Student: An arginine on one of the target's strands meets two acidic side chains from the binder. What surrounds it? The target is a bacterial AtuA-like ferredoxin-fold domain-containing protein, and the design is an 80-residue minibinder.

Target: MKLIDICYYRSGDKGDISNIGLMAKTEKAYEIIKREVTPERIKSHFKGWVKGDVIIYPMDNLQSLEIMLYKALGGGATKTLRIDQTGKAMGNALVKMEIEVDESEL

Starting design: NPIDASEKTVKIIIRLAKEGKEDELMEFLKKMRDKYPKEELKDILTDLFFEIIEELAETGEAENEILLEKIRRHINEVMQ

Computed backbone of the complex, before any changes:
Amino acid sequence: MKLIDICYYRSGDKGDISNIGLMAKTEKAYEIIKREVTPERIKSHFKGWVKGDVIIYPMDNLQSLEIMLYKALGGGATKTLRIDQTGKAMGNALVKMEIEVDESEL
Amino acid sequence: NPIDASEKTVKIIIRLAKEGKEDELMEFLKKMRDKYPKEELKDILTDLFFEIIEELAETGEAENEILLEKIRRHINEVMQ
């Protein structure tokens, strides 16, 4: 299944930084995204487009992850074939990440 | 949404965190929490932290990671 199936998302940006909020639909969904959404998984998902650090701020009582992607927009956003010139596509791309979820966890 | 008026709110929270005024920070967050229906608070506080990230990201200062962690803990705690 994909992240978008179990959470909402919000995208923003400042300069070469993209920030993404993931808001889990349920408490069980929150435990899944905490496990599956790691800096390493995010960097692998973006295949080298994120040149800097990935930092995740968990908000357990809000069932949300707040994610910063450093040096994310300058490397690809300036190419003539790129359509998205903002961080909004990064959030949409992130939530297409495939995750492995047992039905018993839902 | 009332939180949208809150460029000032974002700056107050950052200032209180920078100045080490954690009791005042929590009191401010509790007043915000008490202004809104409980069913709206998750979205409001999530949006608030998202805006704080964007404000601090503009500066690129080395202390920002420490400040964000401090602010994260207080926002999370106000919802317990």

Tutor: That is target R10. Binder helix 3 lies across it and nearby strand residues, including N19, Y57 and E66, while helix 4 reaches target M59, N61 and L62. However plausible, these structures and binding effects are computed, never measured. Each mutant is made from the parent, the best design so far.

Student: Binder K42 touches target L62 and hydrogen-bonds to Q63, while binder E54 touches target N19 and bonds to the D13 backbone. Is K42N+E54D likely to reinforce the interaction?

Tutor: No, it is likely to undermine it severely. N42 loses Q63, and D54 trades the backbone bond for one to N19 and contact with target K14. Shorter reach may hurt at either position.

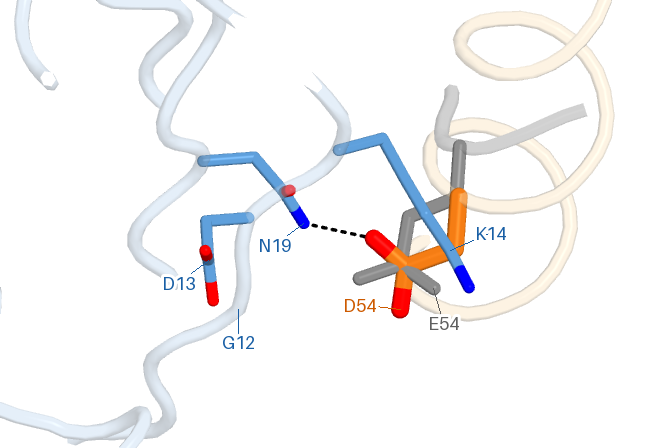
E54D, with the old side chain gray, the new one orange, and target G12, D13, K14 and N19 blue. In every panel, a dashed line is a polar contact in that particular model; the text counts only contacts that most of the models share.

Student: Binder F49 rests against target Y57, M59 and E66, and binder E69 grazes Y57. How would you characterise F49V+E69L?

Tutor: Greatly impaired binding is predicted. V49 keeps only E66, and L69 has no lasting contact. Valine probably cannot span the ring's patch, though either substitution could contribute.

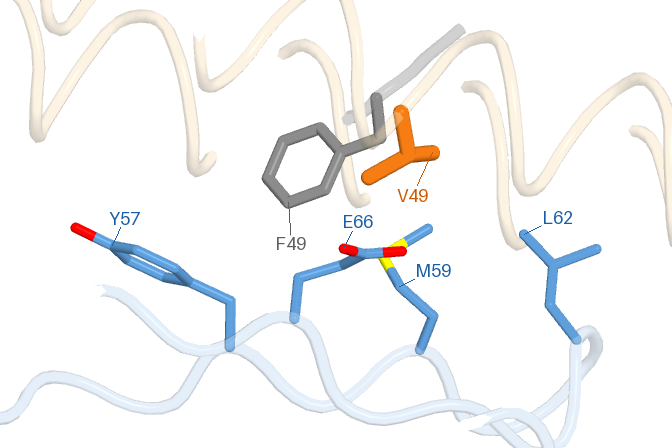
F49V beside target Y57, M59, L62 and E66.

Student: Binder F50 covers target R10, S11, G12, N19 and I20, and binder E51 forms a salt bridge with R10. Does F50H+E51P improve binding, or is it a liability?

Tutor: It's a major predicted liability. H50 hydrogen-bonds to target N19 and E66, but P51 loses the salt bridge. Proline also lacks the backbone hydrogen a helix uses, so it may distort helix 3.

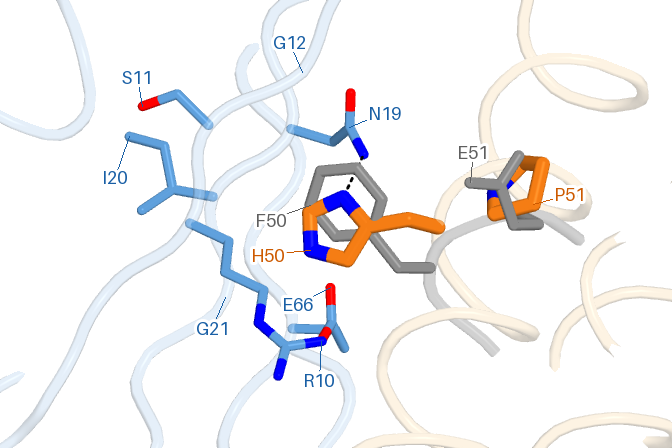
F50H+E51P near target R10, N19 and E66.

Student: Binder L68, on helix 4, leans on target Y57. Is L68I likely to reinforce the interaction?

Tutor: Yes, likely so, and this mutant becomes the parent. I68 still meets Y57, while binder A57 and E65 gain target K14 and I55, respectively. Branching nearer the backbone may adjust how the helices sit.

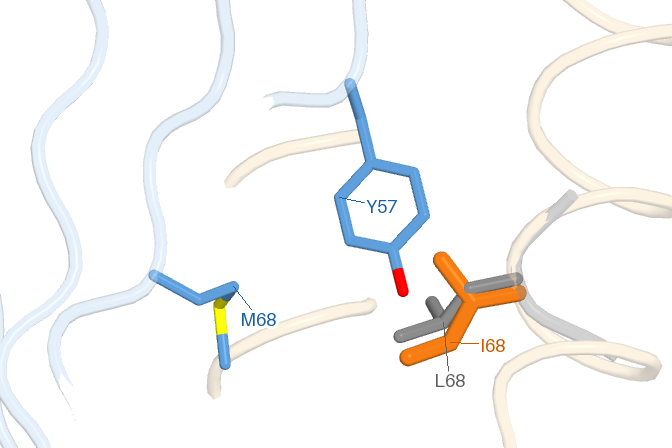
L68I beside target Y57 and M68.

Student: Binder K42 meets target L62 and Q63, and binder F49 spans target Y57, M59 and E66. Characterise K42H+F49L.

Tutor: Modelled binding is badly impaired. H42 loses the Q63 hydrogen bond and L49 loses Y57. Either loss could be responsible.

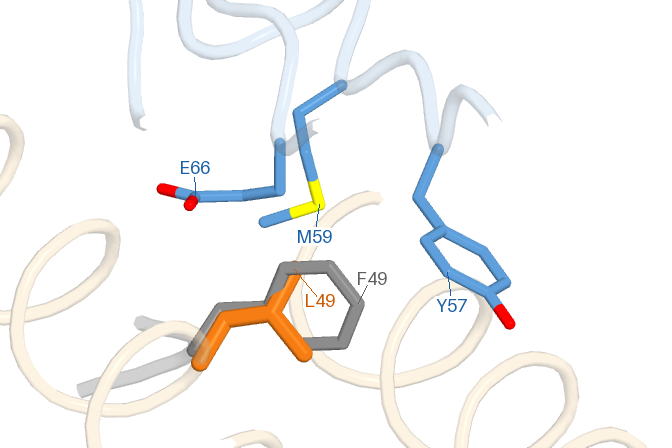
F49L with target Y57, M59 and E66.

Student: In a binder loop, the backbone of A62 hydrogen-bonds to target Y70. Is A62G an improvement or a liability?

Tutor: Neither; it's predicted to be neutral, so the parent stays. G62 makes no stable contact, which suggests that bond contributes little.

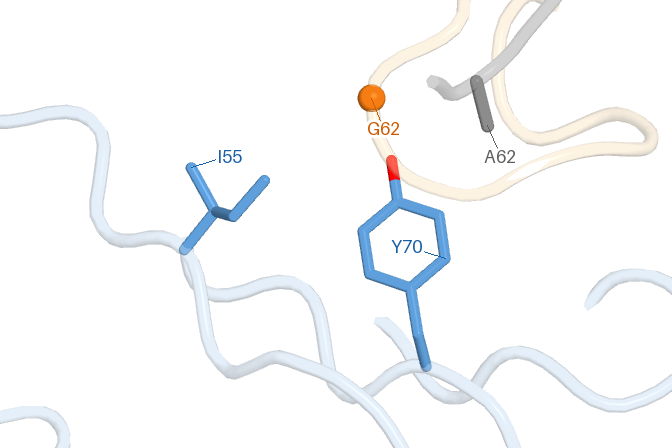
A62G near target I55 and Y70, with the old binder laid onto the new pose.

Student: Binder E58, on helix 3, forms a salt bridge with target K14. Is E58L likely to reinforce binding?

Tutor: No, binding is likely undermined. L58 lies against K14, but nonpolar contact apparently cannot replace the charge pair.

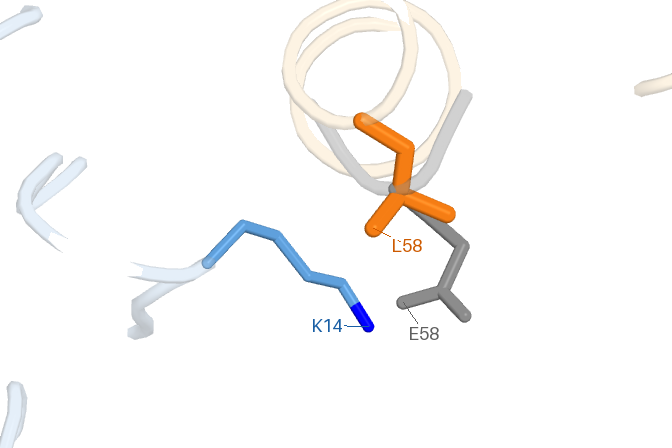
E58L beside target K14.

Student: Binder F50 now touches target R10, S11, N19 and E66, and binder I75, on helix 4, touches target M59. What is the outcome of F50H+I75V?

Tutor: Improved binding is predicted, and both substitutions enter the parent. H50 keeps those neighbours and hydrogen-bonds to target N19, E66 and the G12 backbone, while V75 only brushes target M59 and L62. A polar ring plausibly suits this polar pocket, although neither substitution is isolated. The result also points to proline as the trouble in F50H+E51P.

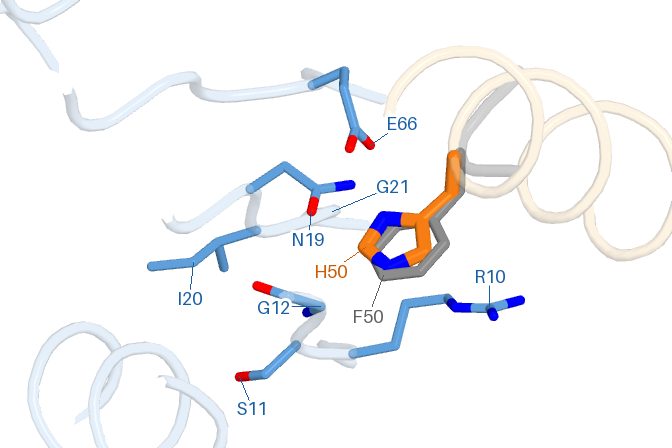
F50H among target R10, S11, G12, N19 and E66.

Student: With binder H50 holding that network and binder E58 paired with target K14, does H50Q+E58W help or hurt?

Tutor: It's expected to hurt greatly. Q50 retains only target R10 and E66, and W58 touches K14 without a salt bridge. Both losses may count.

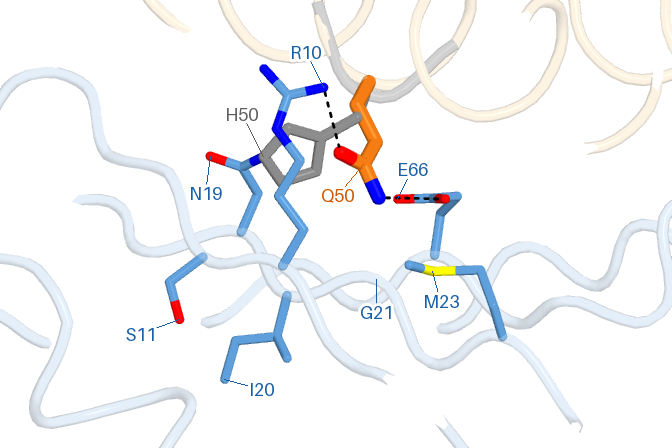
H50Q near target R10, N19 and E66.

Student: Binder D47, on helix 3, also forms a salt bridge with target R10. Is D47E likely to reinforce the interaction?

Tutor: No, it is likely left as is. E47 touches R10 without the bridge, so that pairing seems dispensable.

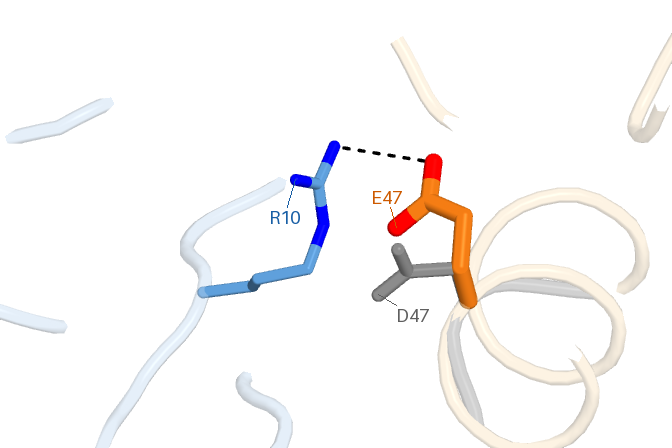
D47E beside target R10.

Student: Then characterise D47L, which removes that charge beside target R10 altogether.

Tutor: Computed binding is about unchanged, and the parent keeps D47. L47 rests on R10, while binder T46 gains a hydrogen bond to that arginine, perhaps compensating.

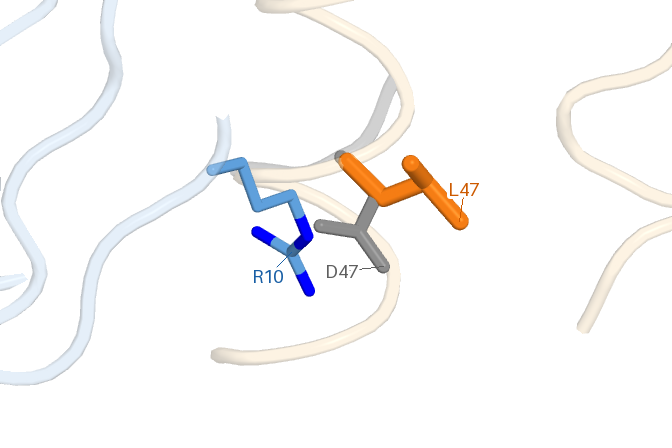
D47L beside target R10.

Student: Binder H50 bonds to target G12, N19 and E66. Does H50S improve binding, or is it a liability?

Tutor: It's a predicted liability. S50 keeps just a hydrogen bond to E66. Serine is probably too small to fill the pocket and reach the other partners.

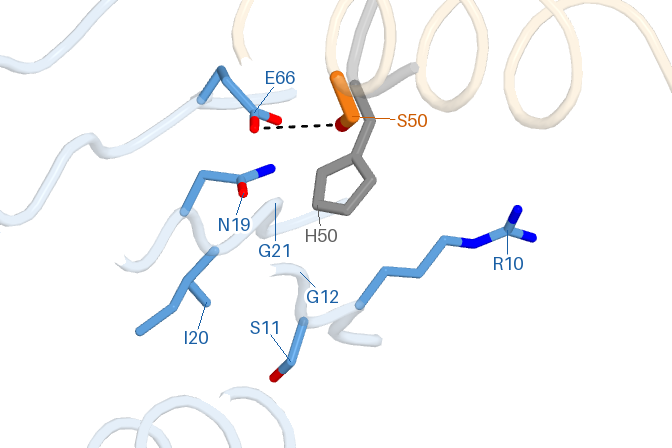
H50S among target R10, G12, N19 and E66.

Student: Binder E69, on helix 4, only skims target Y57. Is E69D likely to strengthen the interaction?

Tutor: No, it likely stays much the same. D69 skims Y57 too, so a shorter acid appears to serve equally well.

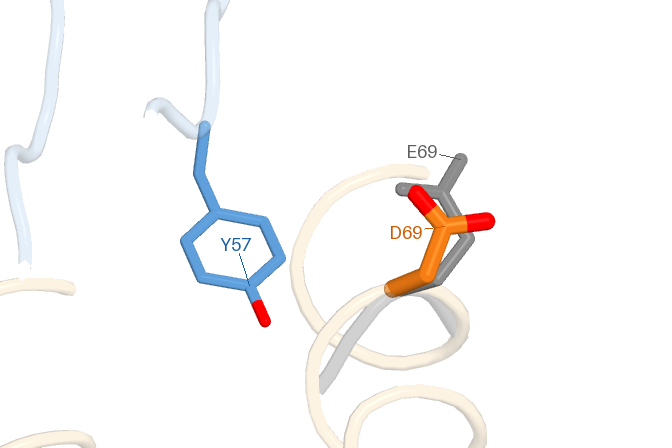
E69D near target Y57.

Student: Q80, at the binder's tip, makes slight contact with target N61. How would you characterise Q80L?

Tutor: Essentially unchanged binding, by prediction. L80 settles against N61, but contact from a presumably mobile chain end may be worth little.

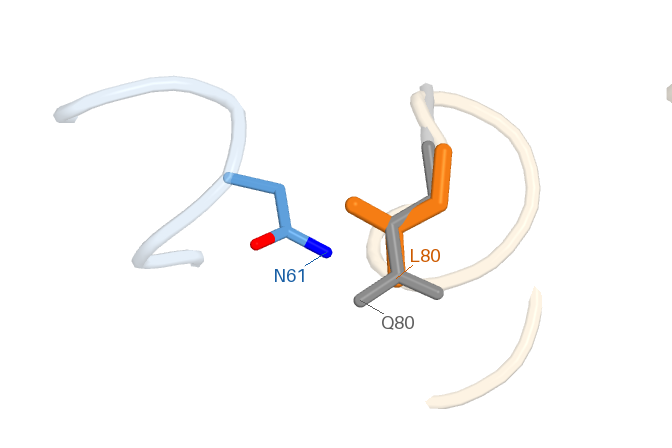
Q80L beside target N61.

Student: Binder T46 touches target M23 and hydrogen-bonds to S64, one helical turn from binder H50 in its pocket by target N19 and E66. Is T46D+H50K an improvement or a liability?

Tutor: It's modelled as a liability. D46 gains a salt bridge to target R10 but sits near the negative E66. K50 bonds to the R10 and N19 backbones, yet loses the bonds to G12 and E66. Charge repulsion, the missing ring or both could explain it.

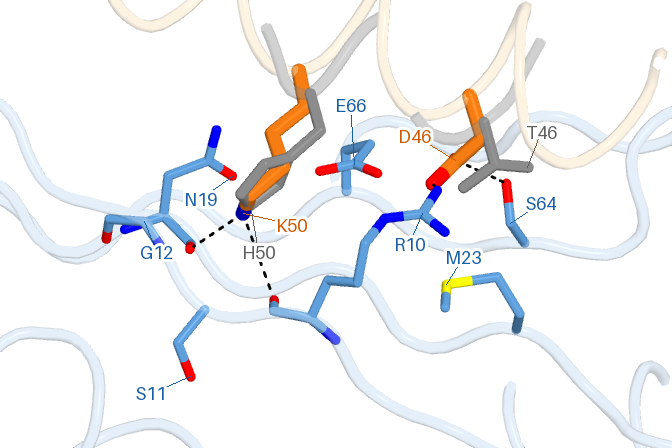
T46D+H50K with target R10, N19, M23, S64 and E66.

Student: Back at binder E69, with its glancing contact to target Y57, is E69Y likely to reinforce the interaction?

Tutor: No, it likely undermines it badly. Y69 finds no steady partner. Hydrogen bonds to target S64 and Y70 disappear elsewhere, but they also do in the neutral D47L, so the contacts don't explain this result.

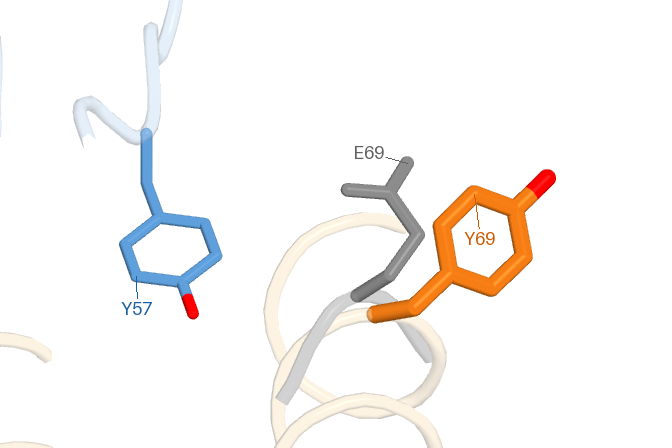
E69Y near target Y57.

Student: Binder F49 still lies against target Y57, M59 and E66. Characterise F49H.

Tutor: Predicted binding is severely impaired. H49 keeps M59 and E66 but loses Y57, as valine and leucine do. With no accompanying substitution, this is the clearest sign that the patch favors a large, nonpolar ring.

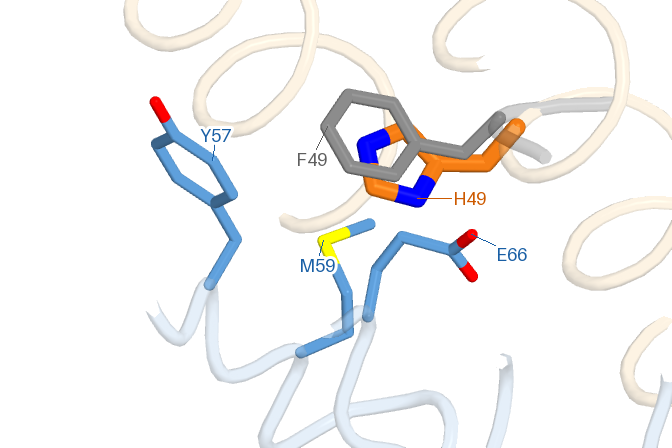
F49H with target Y57, M59 and E66.

Student: Binder D43, on helix 3, has no consistent target contact. Does D43K improve binding, or is it a liability?

Tutor: It improves predicted binding and joins the parent. K43 reaches target M23, and binder K42 now rests against target Q63. Lysine's long hydrocarbon stem probably offers methionine a surface that aspartate cannot.

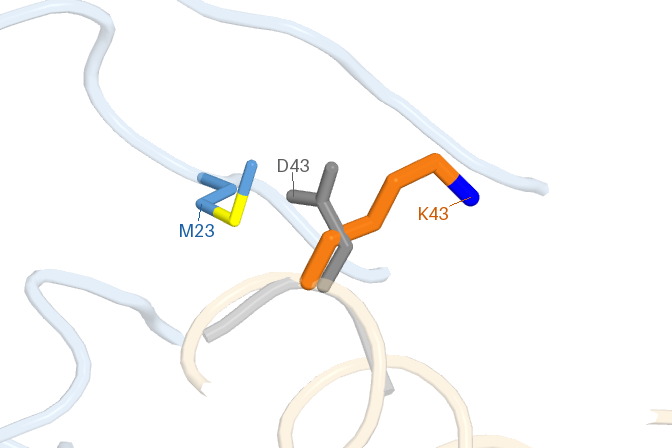
D43K beside target M23.

Student: Binder T46 touches target M23 and hydrogen-bonds to S64. Is T46S likely to reinforce the interaction?

Tutor: No, it is likely left as is, and T46 stays. S46 keeps the S64 bond but loses M23, so threonine's methyl group seems to add little here.

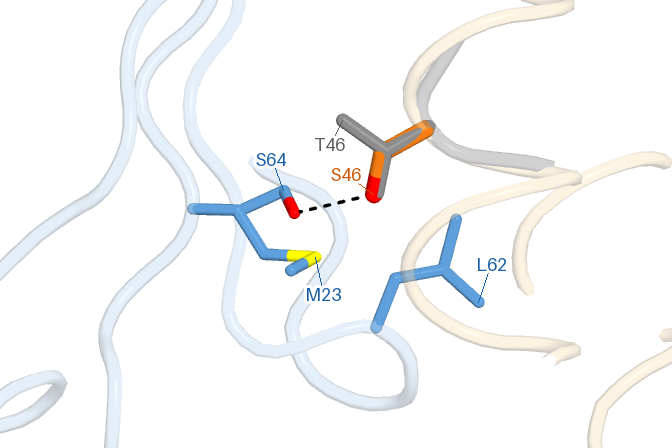
T46S near target M23, L62 and S64.

Student: Which design comes out best overall?

Tutor: The one carrying D43K+F50H+L68I+I75V. It is predicted to bind far better than the start, with a confidently modelled interface.

Final design: NPIDASEKTVKIIIRLAKEGKEDELMEFLKKMRDKYPKEELKKILTDLFHEIIEELAETGEAENEILIEKIRRHVNEVMQ

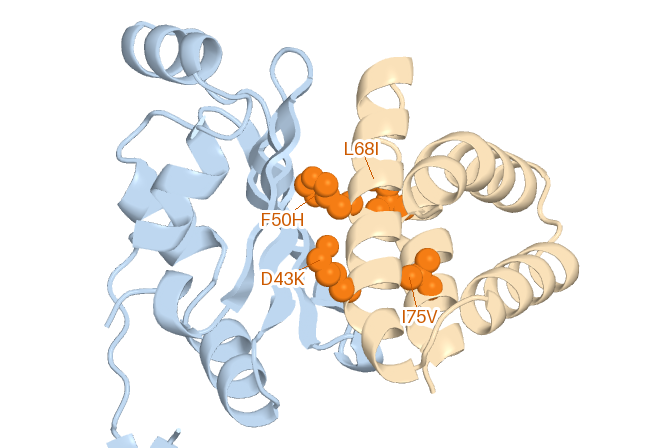
The final complex, with the target pale blue, the binder pale orange and side chains that differ from the start as orange spheres.

Student: So what does this target want from a binder?

Tutor: The predictions favor two different rings side by side on helix 3: phenylalanine at 49 against target Y57 and M59, and histidine at 50, hydrogen-bonding to target N19 and E66. On the same helix, they favor an acid at 58 for target K14 and lysine at 43 for target M23. On helix 4, they prefer isoleucine to leucine at 68, against target Y57. Binder R72 and N76 bond to the target backbone at P58, D60 and N61, though no mutant tests them.

Binder positions 47, 62 and 80 tolerate the substitutions tried, as 46 tolerates serine and 69 aspartate. The predictions argue against smaller residues at 49, serine at 50, losing the charge at 58 and tyrosine at 69. Proline at 51, aspartate at 46 or 54, glutamine or lysine at 50 and replacements for binder K42 also look risky, though each appears only alongside another substitution.